# Reading a nanobody interface on a GYD domain protein

The target is a GYD domain-containing protein from Chloroflexota. Its binding site combines a helical stretch with neighbouring strands and loops, and the binder is a 122-residue nanobody.

Target sequence: MLFFLLANLTDDGLQACVENPDYFAEACDTVKVPGARLLSRYATLGQYDFVVLVEADSAQTMSRLSVVLGANAHVHVESMQAITAHLMSEREEELIRSSEPDRQRSDGPAQAAS

Starting nanobody: EVQLVESGGGVVQPGGSLRLSCAASGFTSDIYFMYWYRQAAGIERELIASILAGGRIRYVDSVKGRFTISRDNSENTMYLQMNSLRAEDTGLYYCARLEFAVSPSGSNKPYWGQGTLVTVSS

Predicted starting complex, target first:
Amino acid sequence: MLFFLLANLTDDGLQACVENPDYFAEACDTVKVPGARLLSRYATLGQYDFVVLVEADSAQTMSRLSVVLGANAHVHVESMQAITAHLMSEREEELIRSSEPDRQRSDGPAQAAS
Amino acid sequence: EVQLVESGGGVVQPGGSLRLSCAASGFTSDIYFMYWYRQAAGIERELIASILAGGRIRYVDSVKGRFTISRDNSENTMYLQMNSLRAEDTGLYYCARLEFAVSPSGSNKPYWGQGTLVTVSS
């Protein structure tokens, strides 16, 4: 399951960032919560200081990660579950489906356009 | 070359006001944190105000209600309006800017100005 972790520095987190500019990145790299994997992190414009992309096995795992990361990195955390949105139109999807031959017929390797 | 230059320090009586400026040049990122620090003689440098990338502002309790941080992105300049100044506000005032690493293996980098002196005396 894919999640966005939305983080805002507390006053203690801001002080930690001052003392070590890499402290949030280091906290992300060192946190260990079984069933969760932190994929990437971003500093963002808007209402959140950082966004972390997480792959987790359950919402319970995400709740545990939120508590552990919140305490260790001195952040307030919100989480959003996400799924990949399809970007192709129905017409483009239909064209792709209709161009697929039977799996037992092959006229040569099909190449995806770049 | 990246540069931060503070200005606007001086001598003022208690209860007076000053406006500090921090001019940034050579930076290309739109995502950064900026800070004001102060250092009194014989004391470690103290964070007093910050403005984060999204515009969120934080103050330490000793300056809340008296100091106002702001940013003019069109001039690449941060300001600190200091009102109701007290003798304990005397010190060297620094601006700082935190730049984020452009790669996952890089380190975030702080930049510092030279400081501007504020003296509050009767």

All structures here are predicted, and the binding outcomes are computed from them rather than measured. Numbering is sequential along each chain, with no antibody scheme. Each mutant is made from, and compared with, the parent: the best nanobody so far.

## CDR1 and CDR3

Problem: Up, down or flat: how does L98Q affect predicted binding?

Solution: Far down. The binder's Leu98 rests against target Pro21, and the mutant cannot be placed with confidence. A polar amide probably suits that nonpolar ring poorly.

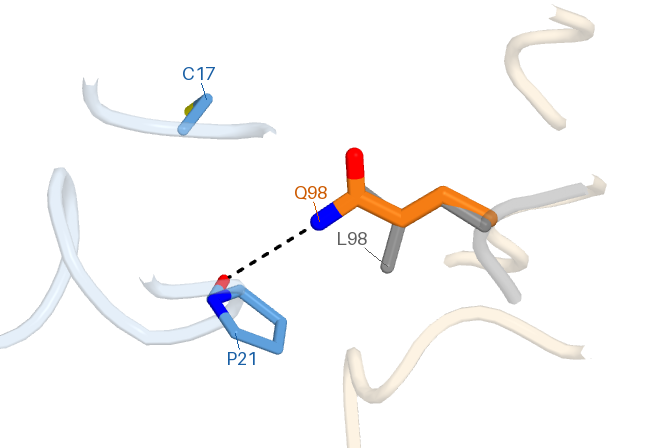
L98Q near target Cys17 and Pro21, with the old side chain gray, the new one orange and target residues blue. Dashes in these pictures mark polar contacts in a single prediction; the description keeps to bonds found in a majority of the models.

Problem: In which direction does N108Y push predicted binding?

Solution: Steeply downward. Asn108 touches target Pro21 and hydrogen-bonds to its backbone, while its own backbone bonds to target Asp22. Tyrosine gives no reliable pose and may be too bulky here.

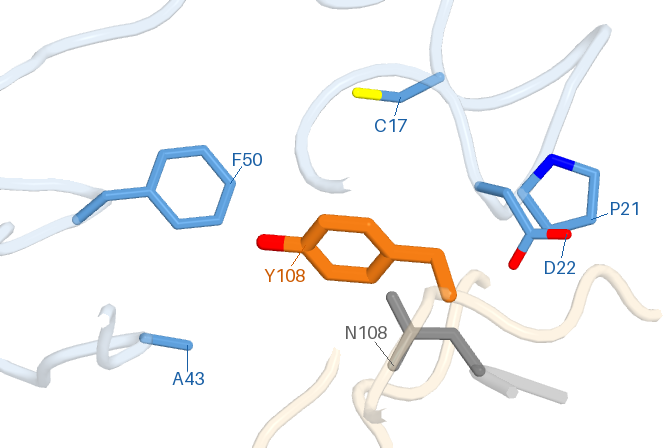
N108Y near target Cys17, Pro21, Asp22, Ala43 and Phe50.

Problem: Does Y35K leave affinity intact?

Solution: No, predicted affinity drops sharply. Tyr35 covers target Leu14 and Val18. The mutant's placement is uncertain, but burying a charge against these hydrophobic residues is likely costly.

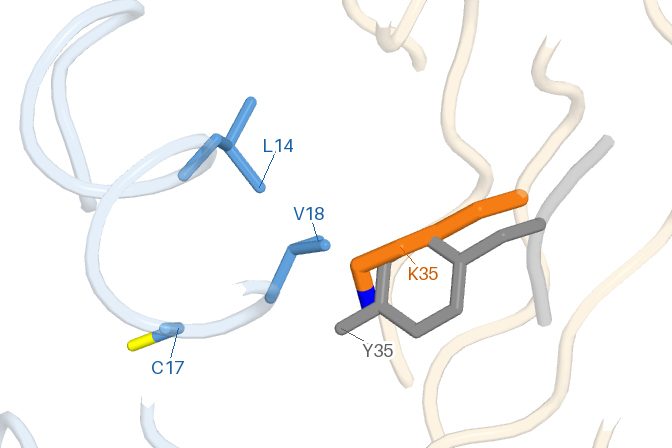
Y35K near target Leu14, Cys17 and Val18.

Problem: Do F33I and F100M together make the binder stickier?

Solution: No, far less sticky in the prediction, with no convincing complex. Phe33 meets target Leu9 and Phe50, while Phe100 meets target Ala43 and Phe50. Both aromatic rings go at once, so neither replacement takes sole blame.

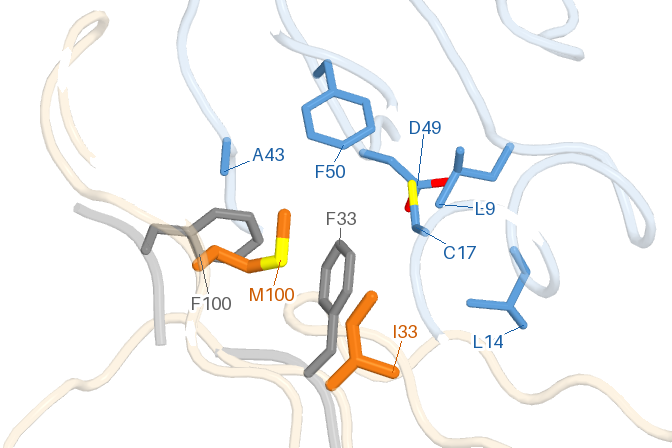
F33I and F100M near target residues including Leu9, Ala43 and Phe50.

## CDR2 and the loops around it

Problem: Does L52N damage binding?

Solution: It does; predicted binding suffers. Leu52 only grazes target Leu14 and Asp49, and the mutant has no dependable pose, so the contacts explain little.

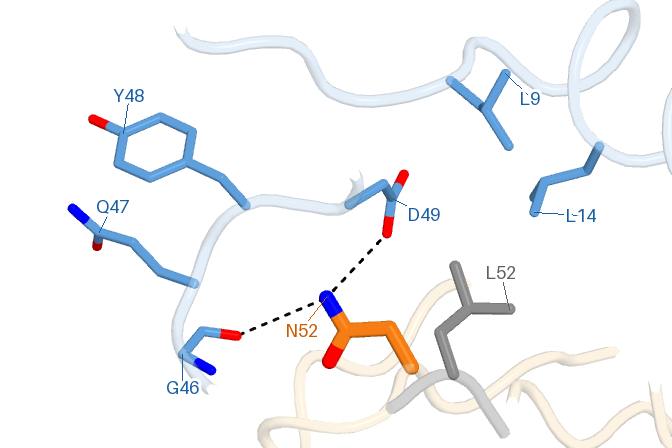
L52N near target residues including Leu9, Leu14 and Asp49.

Problem: Is predicted binding up, down or flat with L52F?

Solution: Down. A larger ring might extend leucine's faint contact with target Leu14 and Asp49, but no confident arrangement emerges. Space may be limited.

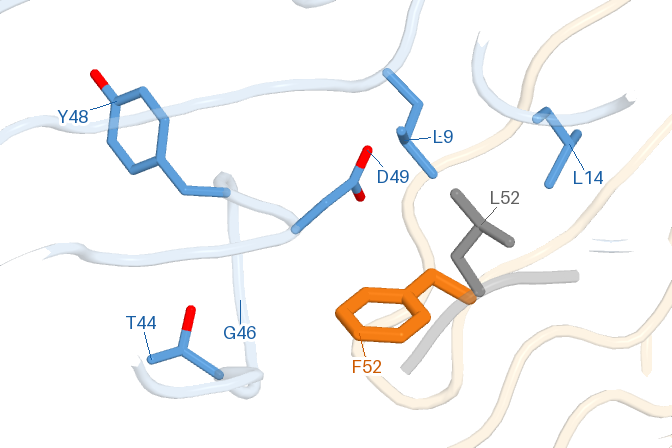
L52F near target residues including Leu14, Tyr48 and Asp49.

Problem: Which way does G54M push predicted binding?

Solution: Downward. Gly54 skims the target loop at Thr44, Leu45 and Gly46. The mutant's pose is unresolved, though a long side chain could crowd that loop.

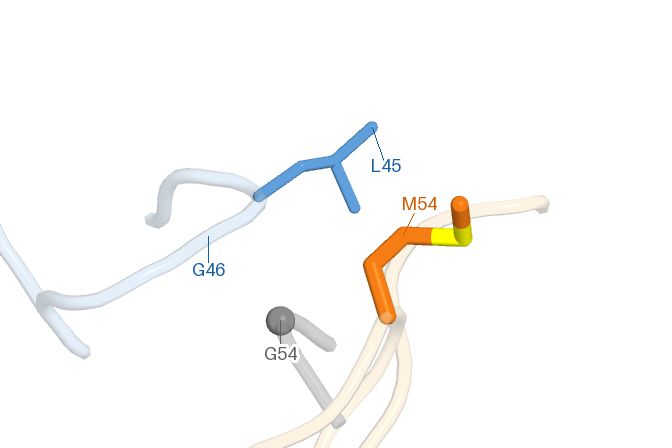
G54M near target Leu45 and Gly46.

Problem: Do I31V and A53V leave affinity intact?

Solution: No, computed affinity falls greatly. Ile31 lies against target Ala43 and Leu45, and Ala53 brushes target Thr44 and Leu45. Without a trustworthy pose or single replacements, lost packing cannot be distinguished from added crowding.

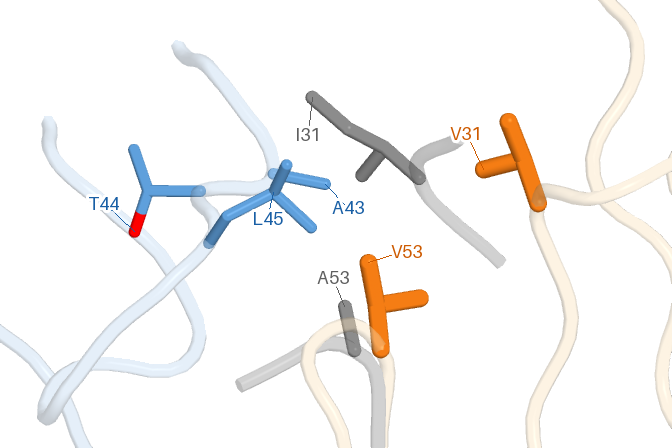
I31V and A53V near target Ala43, Thr44 and Leu45.

Problem: Do L98I and F100H damage binding?

Solution: They do; predicted binding suffers badly, and the placement is unclear. Isoleucine changes the branching opposite target Pro21, while histidine offers target Ala43 and Phe50 a more polar ring. Either could be responsible.

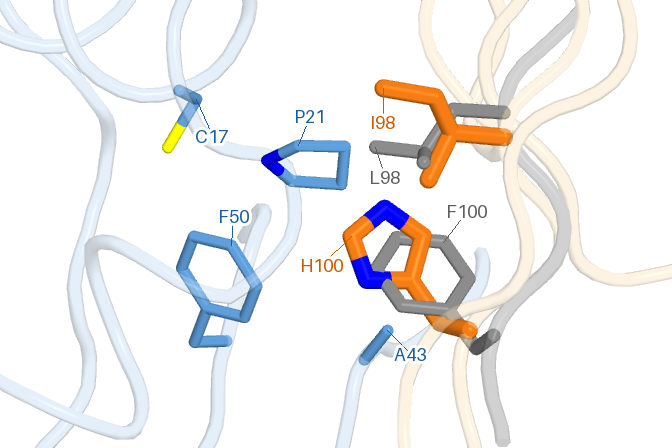
L98I and F100H near target Cys17, Pro21, Ala43 and Phe50.

Problem: Does L52T make the binder stickier?

Solution: Yes, it is predicted to be stickier and becomes the parent. Like leucine, Thr52 hardly reaches target Leu14 and Asp49. Elsewhere, binder Phe33 gains packing on target Leu14, Tyr35 hydrogen-bonds to that residue's backbone, and Leu47 meets target Gln15, although Asn108 loses its backbone bond to target Asp22. Threonine's compact, branched shape may let its neighbours settle in a way asparagine and phenylalanine do not.

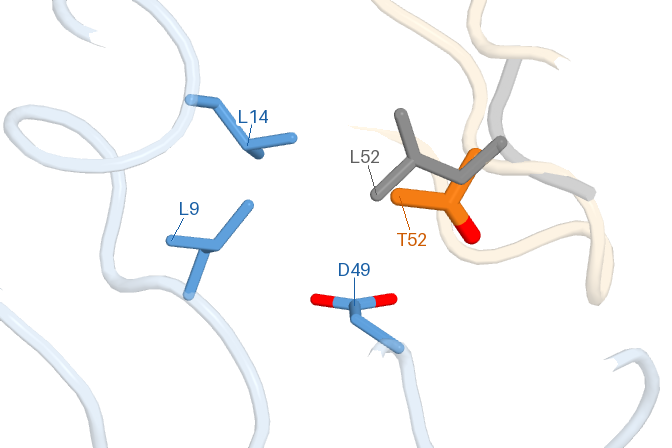
L52T near target Leu9, Leu14 and Asp49.

## Around the target helix

Problem: Up, down or flat: how do A53L and P110H affect predicted binding?

Solution: Far down, with no credible pose. In the parent, Ala53 skirts target Thr44 and Leu45, and Pro110 sits against target Pro21. Added bulk at 53, polarity at 110, or both may hurt.

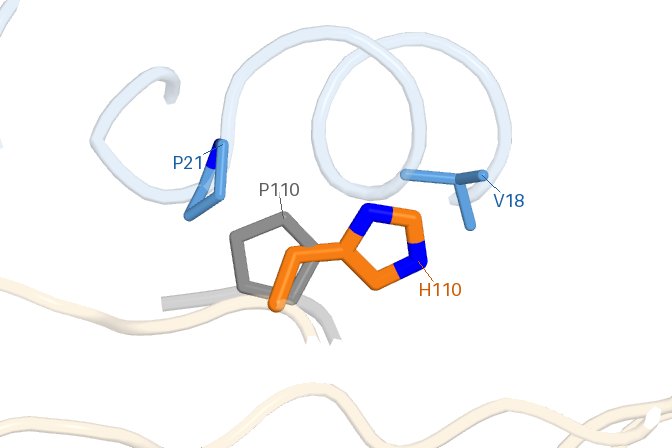
P110H near target Val18 and Pro21.

Problem: In which direction does F33M push predicted binding?

Solution: Strongly downward. Met33 keeps contact with target Leu9, Asp49 and Phe50 but loses Leu14. Gains elsewhere, including binder Trp112 against target Val18, do not compensate. A flat, rigid ring probably fills this space better than a flexible chain.

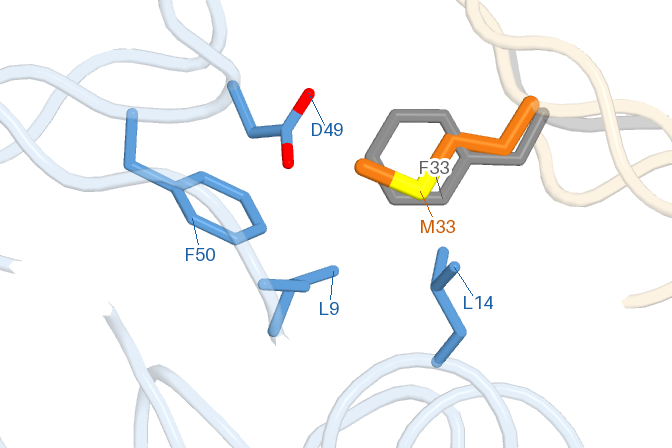
F33M near target Leu9, Leu14, Asp49 and Phe50.

Problem: Does Y35W leave affinity intact?

Solution: No, predicted affinity drops. Tryptophan still covers target Leu14 and Val18 but loses tyrosine's hydrogen bond to the Leu14 backbone. Binder Phe33 and Leu98 also lose target Leu14 and Cys17, respectively, suggesting that the larger ring disturbs nearby packing.

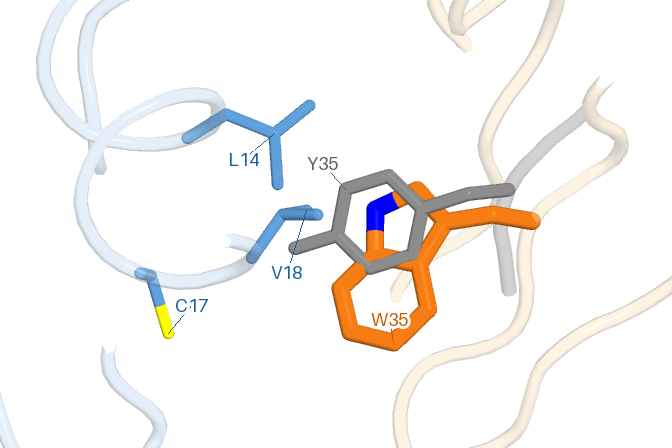
Y35W near target Leu14, Cys17 and Val18.

Problem: Does S50I make the binder stickier?

Solution: Yes, stickier as modelled, and S50I joins L52T in the parent. Serine scarcely reaches target Leu14, whereas isoleucine packs against it. This hydrophobic contact apparently outweighs the losses: Tyr35 gives up its packing and hydrogen bond with target Leu14, and Phe33 leaves target Phe50.

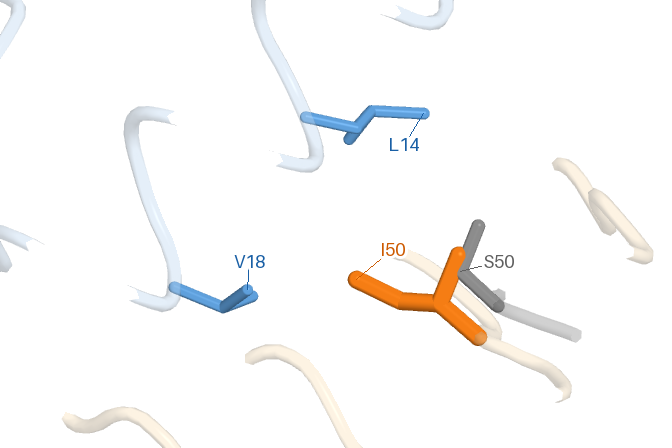
S50I near target Leu14 and Val18.

## The target's strands and loops

Problem: Does R56H damage binding?

Solution: It does; predicted binding suffers. Arg56 lies against target Asn8 and forms a salt bridge with target Asp49. Histidine manages only a hydrogen bond to Asp49. Although binder Thr52 adds another, arginine's reach and charge seem preferable.

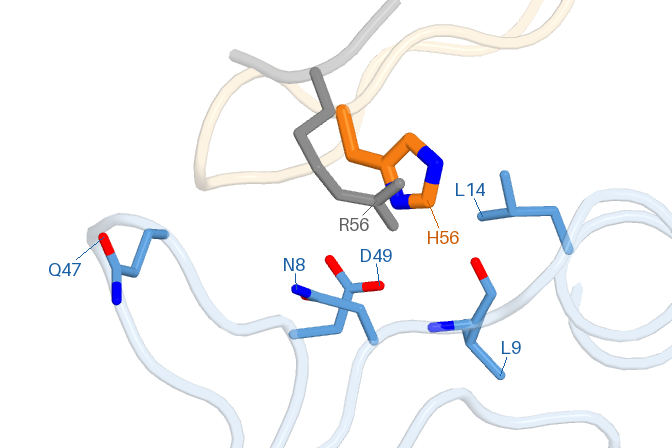
R56H near target residues including Asn8, Leu9 and Asp49.

Problem: Is predicted binding up, down or flat with G54A?

Solution: Down. Glycine here grazes only target Gly46, while alanine also brushes Thr44, Gln47, Tyr48 and Asp49 of the target. Even a methyl group may crowd this spot, or the binder's turn may need glycine's backbone freedom.

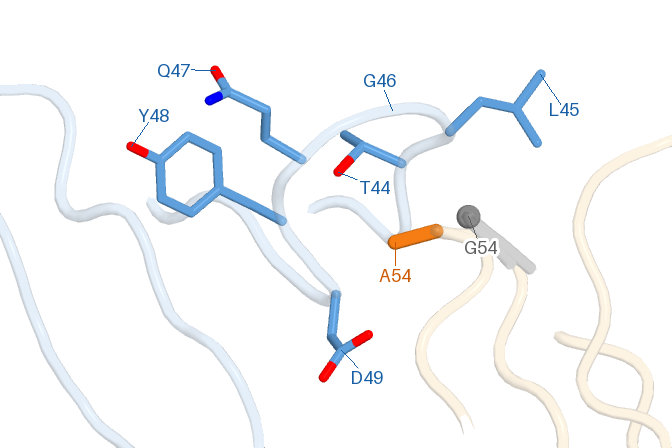
G54A beside the target stretch from Thr44 to Asp49.

Problem: Do I31F and P110I leave affinity unchanged?

Solution: No, predicted affinity increases greatly, and both enter the parent. Phe31 keeps target Ala43 and Leu45 and adds Thr44; Ile110 keeps target Pro21 and adds Val18. Binder Asp30 reaches target Leu45 and Tyr35 regains target Leu14, though Arg58 and Phe100 of the binder lose some packing. Broader hydrophobic coverage plausibly helps, but neither replacement is tested alone.

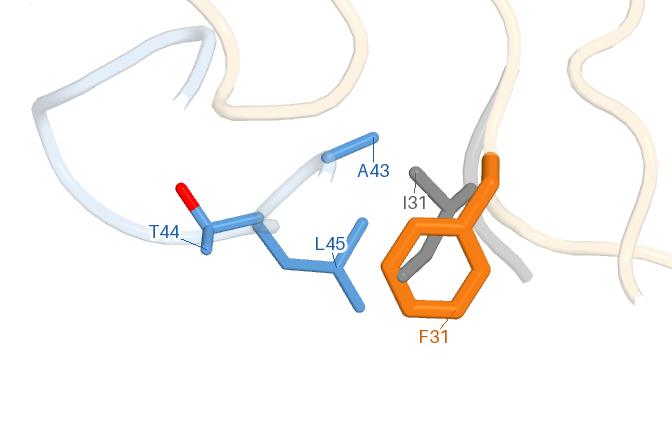
I31F near target Ala43, Thr44 and Leu45.

Problem: Which way does N108M push predicted binding?

Solution: Downward. Methionine still touches target Pro21 but loses asparagine's hydrogen bonds to that residue's backbone and to target Asp22. This loop appears to prefer a small polar partner.

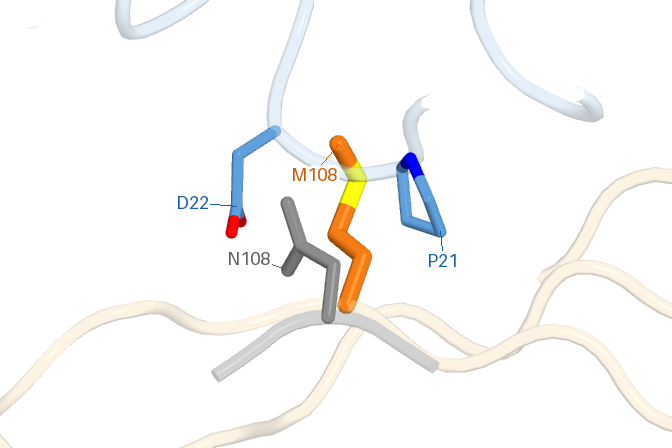
N108M near target Pro21 and Asp22.

Problem: Does G54P make the binder stickier?

Solution: No, it is predicted to be far less sticky. Where glycine only skims the target loop, proline presses against target Leu45, Gly46, Tyr48 and Asp49, and binder Asp30 loses target Leu45. As with methionine and alanine, crowding or restricted backbone angles may be the cost.

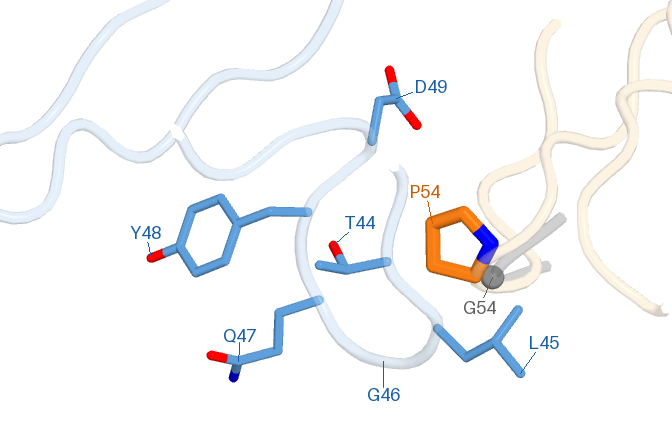
G54P beside the target stretch from Thr44 to Asp49.

## The whole interface

The best design carries I31F, S50I, L52T and P110I. Its predicted binding is far better than that of the starting nanobody, and its interface is modelled with confidence.

Final nanobody: EVQLVESGGGVVQPGGSLRLSCAASGFTSDFYFMYWYRQAAGIERELIAIITAGGRIRYVDSVKGRFTISRDNSENTMYLQMNSLRAEDTGLYYCARLEFAVSPSGSNKIYWGQGTLVTVSS

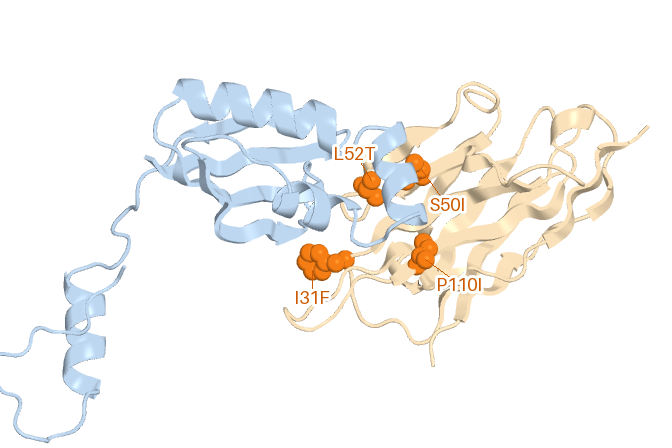
The final complex, with the target pale blue, the binder pale orange and side chains that differ from the start as orange spheres.

The predictions favor hydrophobic coverage of target Leu14, Val18 and Pro21, supplied by binder Tyr35, Ile50, Leu98 and Ile110. They also favor an aromatic ring at binder position 33, against target Leu9 and Leu14. Phe31 covers target Ala43 to Leu45 and Phe100 meets target Phe50, although the evidence for binder positions 31, 100 and 110 comes only from paired replacements.

Around this core, the favored polar partners are Arg56 for target Asp49 and Asn108 for target Pro21 and Asp22. Arg58, which is never varied, forms a salt bridge with target Asp11. CDR2 does best with compact threonine at 52 and glycine at 54. The predictions argue against polarity at 98, lysine or a larger ring at 35, a flexible chain at 33, bulk at 108, and every side chain tried at 54.